Shaping a nanobody against a bacterial FCP1 homology domain

The target, a bacterial FCP1 homology domain-containing protein: MDKKPRRHPELDSGSSIDSRFRGNDSKEGMTKPTVLLDVDNTIFDREAVRKIEGKLIDANYGNGAGRRFRQIIEEVRKDVGWGDIKEASIRFARERGSSDYASALAVFLELPFSQYWRPHAKELVEYLAANFNLIIFSDGDDTFQKEKIEKLGLYKKAREVIISRSKIELFFGFSKKYHGKLIIIDDRPKVIEEAKRLLGNVITIWIKHGRHAQGYERVNADLETTDLKEVVQYLKSNHSKDY

The starting design, a 126-residue nanobody: EVQLVESGGGLVQAGDSLRLSCTASGRTSSIFLTAWFRQAPGKEREFVSVIISFLGKTDYADSVRGRFSISADSAKNTVYLQMNSLKPEDTAVYYCAVSNILSKDSLGDPDYYDHWGQGTQVTVSS

Predicted complex (target, then binder):
């Protein structure tokens, strides 16, 4: 017989550890539905930001440099499995005869993230944080996503933040970790499809945005919308609590 | 994917100080939390301290608050536990652990930590 590490009374009675992190936490957080909220192209306009990244690199390094940087990101992705922007910055600097990778990296870390909220996204996040166990669930480069999530103020709003290299691989663990109803909000059709297949008690909300929506007739989500206000309306009508 | 090496343990007298180090390698950019736990003979593993390096936030078990201090040197991928005013009851194997998930609940729960070091012995004689 192994240990019983999930004895909630001990964790609750040891609340001195948790008290510094209990901002707006409710005593009913253990019974609220859990929302797994995607960031890029769901609440944050990653496509719009991508367009300015190349221009900012060009402004600092000359015409064509942004295109070359993007090529280097793809070379890094092929070599190490993800688009590591620090490694890309190092390679970019090196091929230009420099050891100064920090200048190129800073372009990405100093992007004006807060200007690129999608319409009504702030209201959605406030609603979710107040009424659900909100989890930020994002794929991407660890450093870039951490900076983005920080600058958007999402660490203060979410109960948990998860940055993954493959969301789908984590779904099996989520059904065991989060009992009760799960809600997943994501722009990627494959994530929605696999959530329905791999998770039991799940509500799927597909945010139709940009090129991820092209080529898909439907993903059989419980809600499919381009409008984040509709997500709030849907949740209020179907999953709001009058306890 | 993440490997942890603890160092700095040893035998000291009550009242002495000791500094433990936990150096991470591999995908260190994925780390949200670094914590110290300890396990005395015949007892359950217990929480000591945690740091969220990129937010600059720390927390401590009540039994060590005011005596122990956790800090980080991100350039070296190293987290330190400074242990002052050591007591015989601090005798234990000390473990470094990390989590790739930032959770505001259950920071003292070993089950939230994905990777563990092998431990370093701290012995405090009276």
């Amino acid at each position: 017989m192994d240990k019983k590490p999930r004895r909630h009374p001990e964790l609750d009675s040891g609340s001195s550890i948790d008290s510094r992190f209990r901002g707006n936490d409710s005593k009913e957080g253990m019974t609220k539905p859990t929302v797994l909220l995607d960031v890029d192209n769901t609440i944050f306009d990653r496509e719009a930001v991508r367009k300015i990244e190349g221009k900012l690199i060009d402004a600092n390094y000359g015409n064509g440099a942004g295109r070359r940087f993007r090529q280097i990101i793809e070379e890094v992705r092929k070599d190490v499995g993800w688009g590591d922007i620090k490694e890309a910055s190092i390679r970019f600097a090196r091929e230009r005869g420099s050891s100064d990778y920090a200048s190129a990296l800073a372009v990405f870390l100093e992007l004006p993230f807060s200007q690129y909220w999608r319409p009504h996204a702030k209201e959605l996040v406030e609603y979710l944080a107040a009424n659900f166990n909100l989890i930020i669930f994002s794929d991407g480069d660890d450093t870039f996503q951490k900076e983005k999530i920080e600058k958007l103020g999402l660490y203060k709003k979410a109960r948990e933040v998860i940055i993954s290299r493959s969301k789908i691989e984590l779904f099996f663990g989520f059904s065991k970790k989060y009992h009760g109803k799960l809600i997943i909000i994501d722009d990627r059709p494959k994530v929605i499809e696999e959530a329905k297949r791999l998770l039991g008690n799940v509500i799927t909300i597909w945010i139709k945005h940009g090129r991820h929506a092209q080529g898909y007739e439907r993903v059989n989500a419980d809600l499919e919308t381009t409008d984040l206000k509709e997500v709030v309306q849907y949740l209020k009508s179907n999953h709001s609590k009058d306890y | 994917e993440v490997q942890l090496v603890e160092s700095g343990g040893g035998l000291v007298q009550a009242g002495d100080s000791l500094r433990l180090s936990c150096t991470a390698s591999g995908r260190t950019s994925s780390i949200f939390l670094t914590a110290w736990f300890r396990q005395a003979p015949g007892k359950e593993r217990e929480f000591v301290s945690v740091i969220i390096s990129f937010l600059g936030k720390t927390d401590y078990a009540d039994s060590v608050r005011g005596r122990f201090s956790i800090s980080a040197d991100s350039a070296k991928n190293t987290v330190y536990l400074q242990m002052n005013s050591l007591k015989p009851e601090d005798t234990a194997v000390y473990y470094c652990a990390v989590s790739n998930i930032l959770s505001k609940d259950s920071l003292g729960d070993p089950d939230y930590y994905d990777h563990w070091g092998q431990g370093t012995q701290v012995t405090v004689s009276s």

The site on the target combined helical residues, including Asp142, Lys146 and Tyr155, with a strand running from Glu160 to Ile163 and the loop residues Arg159 and Arg165. The nanobody reached it mainly through its three binding loops, CDR1, CDR2 and CDR3. Numbering is sequential along each chain rather than by an antibody scheme.

All structures and outcomes here were computed, not measured, so any verdict on binding is a prediction. Each mutant was built from, and compared with, the best design so far, called the working design.

The first mutant was L102V. In the binder's CDR3, Leu102 lay against the target's Tyr155 and shared a backbone hydrogen bond with its Val161. The calculation strongly disfavored the change. No reliable binding arrangement emerged, but valine is shorter and may have failed to reach across to the tyrosine.

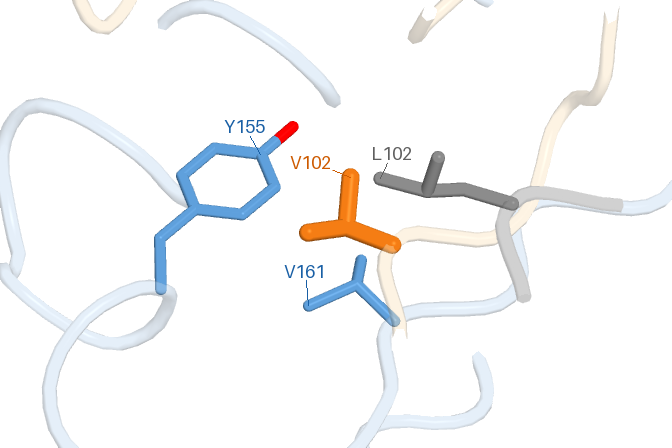
L102V beside the target's Tyr155 and Val161, with the old side chain in gray, the new one in orange and target residues in blue. These views use one predicted model apiece and draw its polar contacts as dashes; some don't hold up in repeat predictions, and the text doesn't count them.

R27M altered CDR1, where Arg27 formed a salt bridge with the target's Asp142 and rested against its Arg165 despite their shared charge. This mutant was disfavored, and the model could not place it with confidence. Methionine keeps much of arginine's length but has no charge, so losing the salt bridge was a likely cause.

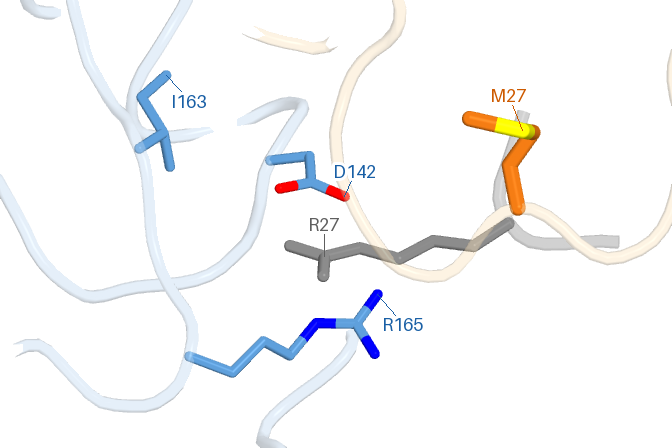
R27M laid onto the earlier design's pose, with the target's Asp142, Ile163 and Arg165.

I101M replaced a CDR3 isoleucine that leaned on the target's Ile162. The calculation disfavored it, again leaving the docking uncertain. Isoleucine branches close to the backbone and suits an extended chain, which may have helped it sit beside the target's strand.

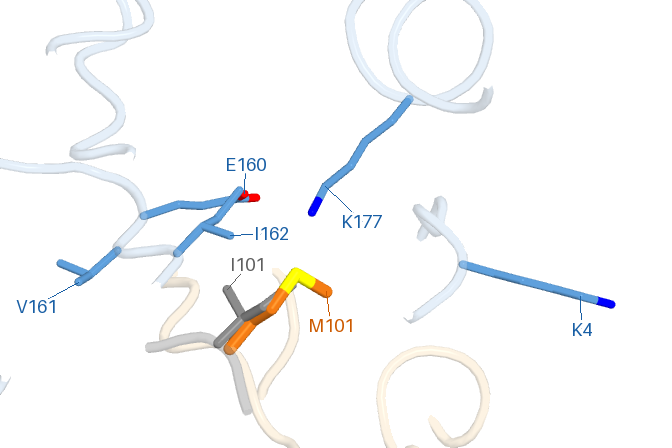
I101M with the target's Lys4, Glu160, Val161, Ile162 and Lys177.

L102F returned to the leucine that met the target's Tyr155 and Val161. It was strongly favored by the calculation and became the working design. Phe102 kept the backbone hydrogen bond and pressed against both target residues. The binder shifted, giving up a few contacts from its Phe32, Ser103 and Lys104, but the broad ring probably filled this hydrophobic patch well enough to outweigh them.

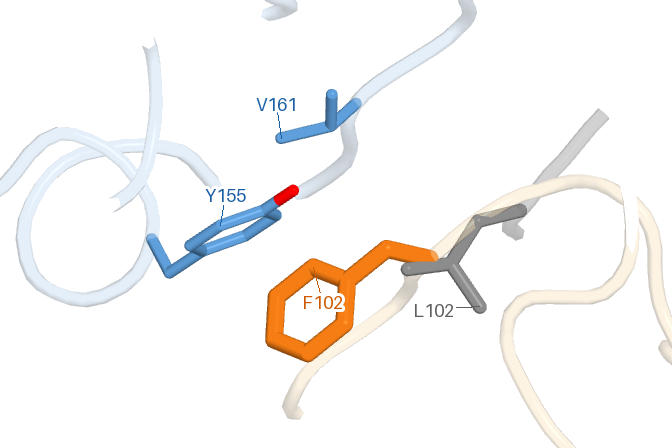
L102F with the target's Tyr155 and Val161.

L107K changed a CDR3 leucine that had touched the target's Phe21 at the start but now had no lasting partner. The calculation was essentially indifferent, and the working design stayed as it was. Lys107 found no regular contact either, suggesting that the position mattered little to the interface.

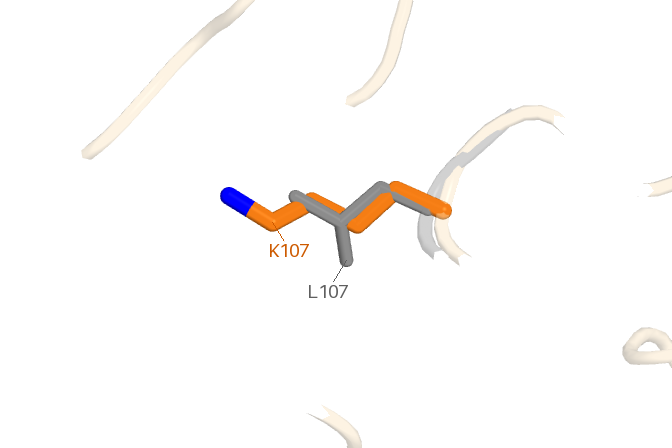
L107K with the old binder laid onto the new pose and no target residue close enough to draw.

S103E and D105Y came together in CDR3. Ser103 only grazed the target's Arg159 and Glu160, while Asp105 brushed its Asp2 and Arg159. The pair was heavily disfavored and yielded no trustworthy complex. A glutamate might have been repelled by the target's Glu160, or a tyrosine might have crowded the loop, but the two effects could not be separated.

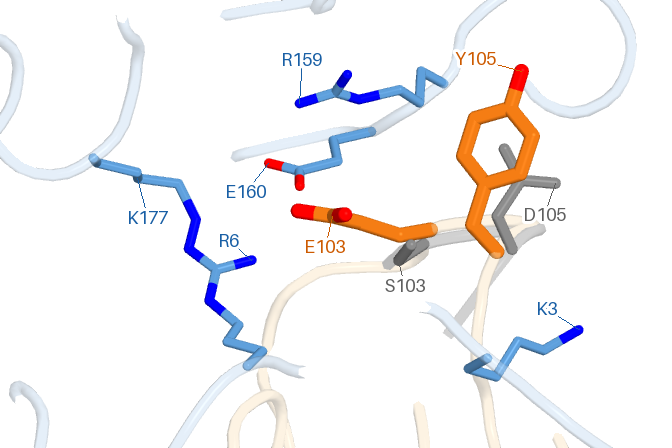
S103E and D105Y laid onto the earlier design's pose, with the target's Lys3, Arg6, Arg159, Glu160 and Lys177.

F54L moved to CDR2, where Phe54 sat against the target's Tyr155. The calculation disfavored this mutant. Leu54 still reached the tyrosine in a shifted pose, so the cost may have lain in the quality of the contact: leucine offers less flat surface to an aromatic neighbor.

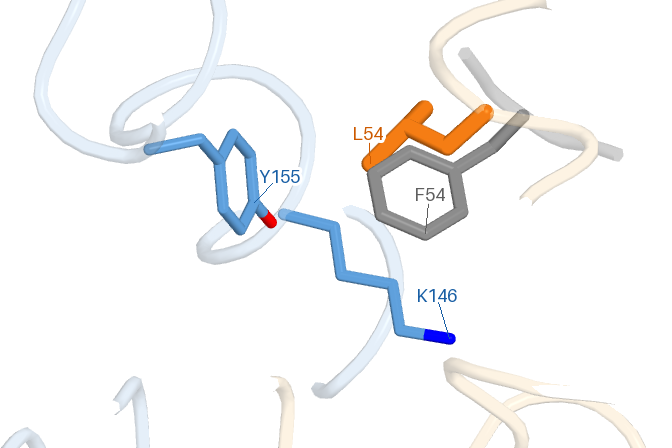
F54L with the target's Lys146 and Tyr155.

The next mutant combined F102L with D109R. The binder's Phe102 covered the target's Tyr155 and Val161, while Asp109 in CDR3 had no consistent partner. The combination was disfavored. Leu102 lost the side-chain contact with Val161, although the binder's Phe32 regained that residue and Ser103 regained the target's Glu160. Arg109 stayed clear of the target. Losing the ring fitted the earlier L102F result, but the charge reversal could also have contributed.

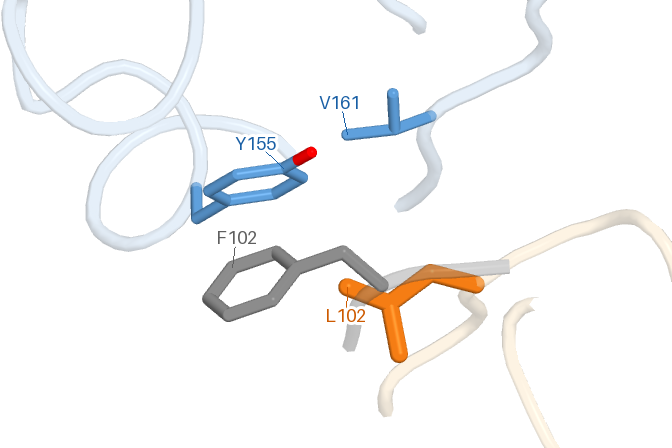
F102L with the target's Tyr155 and Val161.

F32M was paired with S106R. In CDR1, Phe32 touched the target's Lys146, Tyr155 and Ile163, and in CDR3, Ser106 just skimmed its Lys3. The calculation favored the pair, and both mutations entered the working design. Met32 kept Lys146 and Ile163 but let go of Tyr155, while Arg106 made no dependable contact. These contacts did not explain the gain, and this mutant alone could not assign it to either mutation.

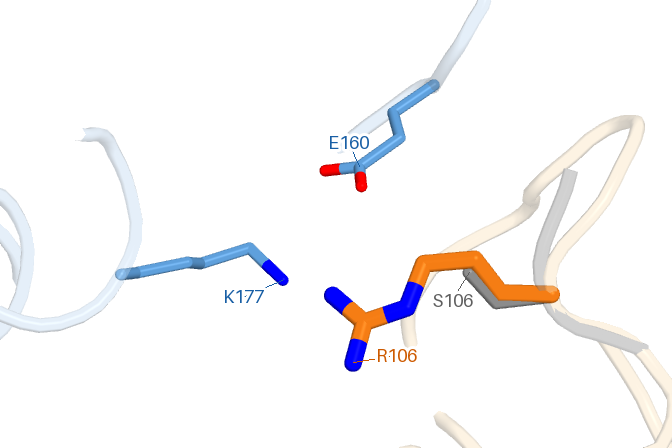
S106R with the old binder laid onto the new pose, showing the target's Glu160 and Lys177.

D109S replaced the CDR3 aspartate, which by now rested against the target's Pro5. The predicted outcome was about the same, so the mutation was not kept. Ser109 lost that contact, while a shift brought the binder's Asp59 to the target's Ile17 and its Leu107 to the target's Phe21. These peripheral contacts seemed to trade at little cost.

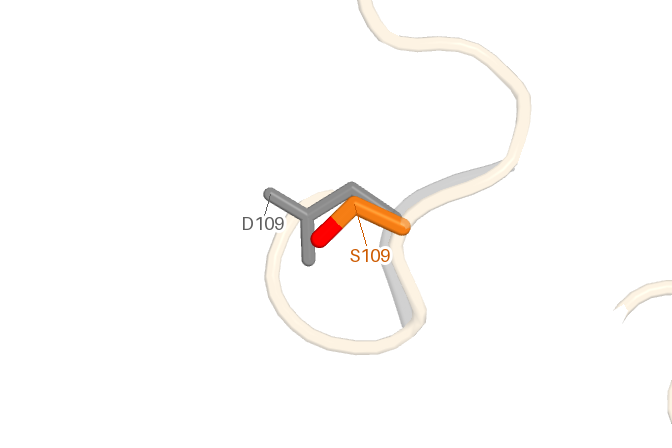
D109S with the old binder laid onto the new pose and no target residue within drawing range.

M32F put phenylalanine back in place of the methionine touching the target's Lys146 and Ile163, leaving the binder's Arg106 unchanged. The reversal was disfavored by the calculation, even though Phe32 also reached the target's Tyr155 and Val161. Methionine therefore earned credit in this setting. Perhaps its flexible chain fitted more easily when the binder's Phe102 occupied the same patch.

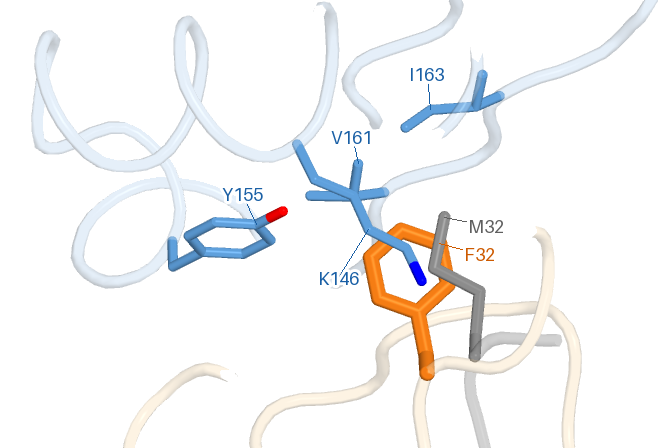
M32F with the target's Lys146, Tyr155, Val161 and Ile163.

Y112V changed a CDR3 tyrosine that made only glancing contact with the target's Glu160 and Lys177. This mutant was favored and took over as the working design. Val112 had no persistent target contact, and the binder's Asp105 lost a salt bridge with the target's Arg159 as the pose adjusted. The contacts offered no explanation, though removing bulk at the rim may have let the loop settle.

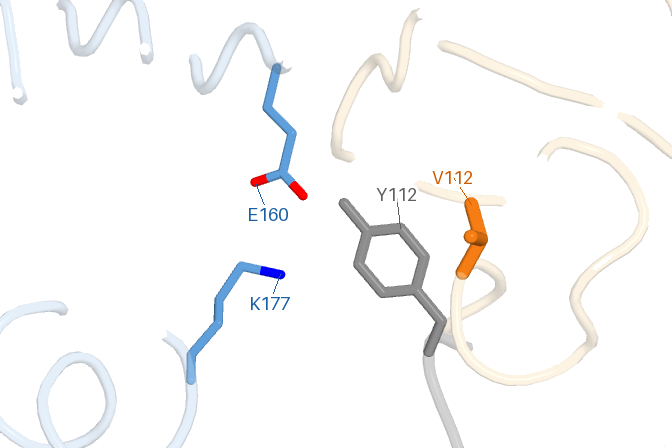
Y112V with the target's Glu160 and Lys177.

F102Q put a polar amide in place of the binder's ring against the target's Tyr155 and Val161. The calculation came down heavily against it. Gln102 retained Tyr155 and the backbone bond but lost the side-chain contact with Val161. Despite new contacts elsewhere, the binder's Ser30 and Ile31 lost their backbone hydrogen bonds to the target's Asp142 and Lys146. Glutamine was probably a poor match for the hydrophobic patch, and the resulting shift seemed to loosen CDR1.

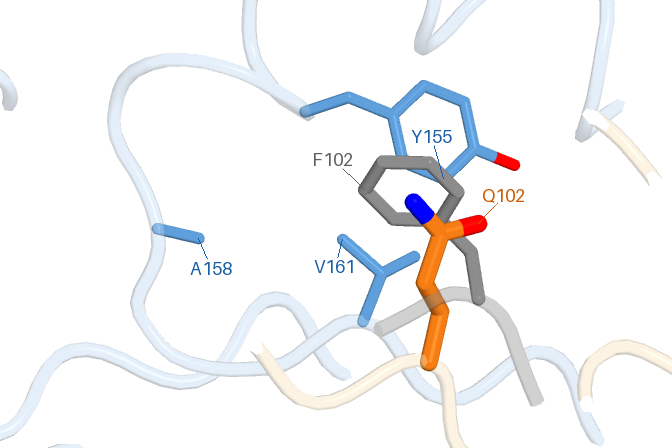
F102Q with the target's Tyr155, Ala158 and Val161.

F102L then appeared alone, again replacing the ring that spanned the target's Tyr155 and Val161. It was strongly disfavored. This time Leu102 held Val161 but lost Tyr155, and new contacts from the binder's Met32 and Ser103 did not compensate. Across these designs, leucine lay against one target residue or the other, whereas phenylalanine appeared large enough to cover both.

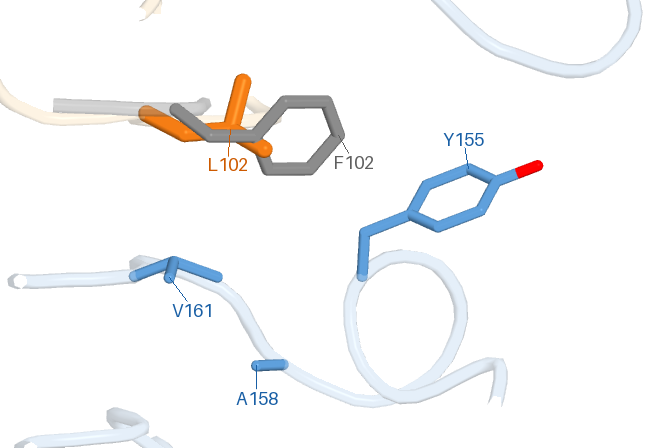
F102L with the target's Tyr155, Ala158 and Val161.

R27F replaced the CDR1 arginine that paired with the target's Asp142 and lay along its Arg165. The calculation disfavored it by a wide margin. Phe27 made only faint contact with Arg165, and the binder's Ser29 left Asp142 and Lys146 for the target's Ser164. As with methionine, the missing positive charge was the likely problem, since the salt bridge may have held the loop in position.

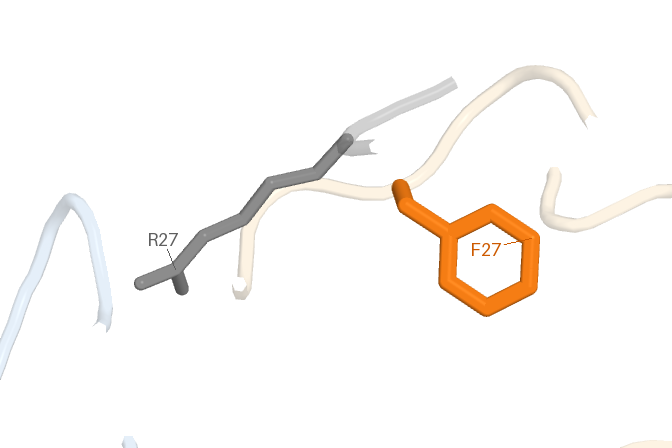
R27F with the old binder laid onto the new pose and no target residue near enough to show.

S29D was combined with F102M. The binder's Ser29 hydrogen-bonded to the target's Asp142 and, through its backbone, to Lys146, while Phe102 occupied the Tyr155 and Val161 patch. This pair was strongly disfavored by the calculation. Asp29 traded the Asp142 hydrogen bond for one to the target's Thr143, yet remained against the like-charged Asp142. Met102 kept the same partners as the ring. Charge repulsion, loss of the flat aromatic surface, or both could have been responsible.

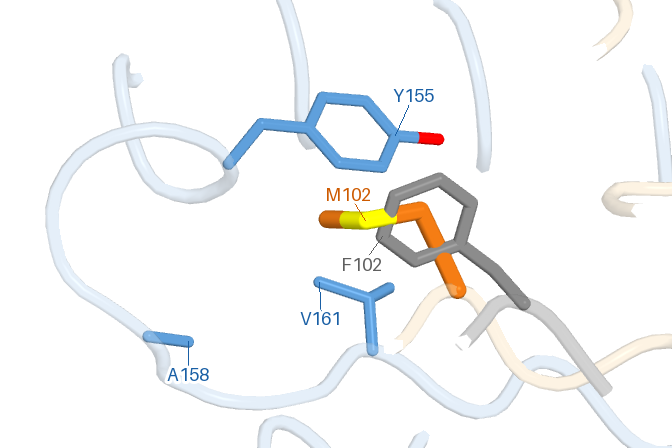
F102M with the target's Tyr155, Ala158 and Val161.

The best design overall carried F32M, L102F, S106R and Y112V. The calculation strongly favored it over the start and modelled its interface with confidence.

Its sequence: EVQLVESGGGLVQAGDSLRLSCTASGRTSSIMLTAWFRQAPGKEREFVSVIISFLGKTDYADSVRGRFSISADSAKNTVYLQMNSLKPEDTAVYYCAVSNIFSKDRLGDPDVYDHWGQGTQVTVSS

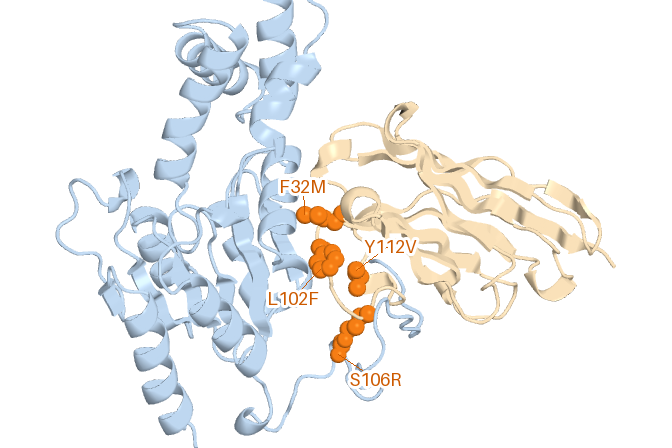
The final complex, with the target in pale blue, the binder in pale orange and side chains that differ from the start as orange spheres.

For this target, the predictions favored a binder that surrounded Tyr155 and the neighboring strand with well-fitted hydrophobic side chains. Binder position 102 did best with phenylalanine, spanning the target's Tyr155 and Val161 while keeping a backbone bond to the strand. Phenylalanine was also preferred at binder position 54, isoleucine at 101 and, alongside Phe102, methionine at 32. The binder's Lys104 added hydrogen bonds to the target's backbone, though it was never varied.

At the polar end of the site, the predictions favored arginine at binder position 27 to pair with the target's Asp142, with Ser29, Ser30 and Ile31 supplying hydrogen bonds to Asp142 and Lys146. At the rim, binder position 112 did better with valine than tyrosine, 107 and 109 tolerated the single changes tried, and Arg106 had no separately demonstrated benefit. The calculations argued against smaller or polar side chains at 102 and uncharged ones at 27. Acidic residues at 29 and 103, close to the target's own acids, also looked risky, although each was tested only alongside another mutation.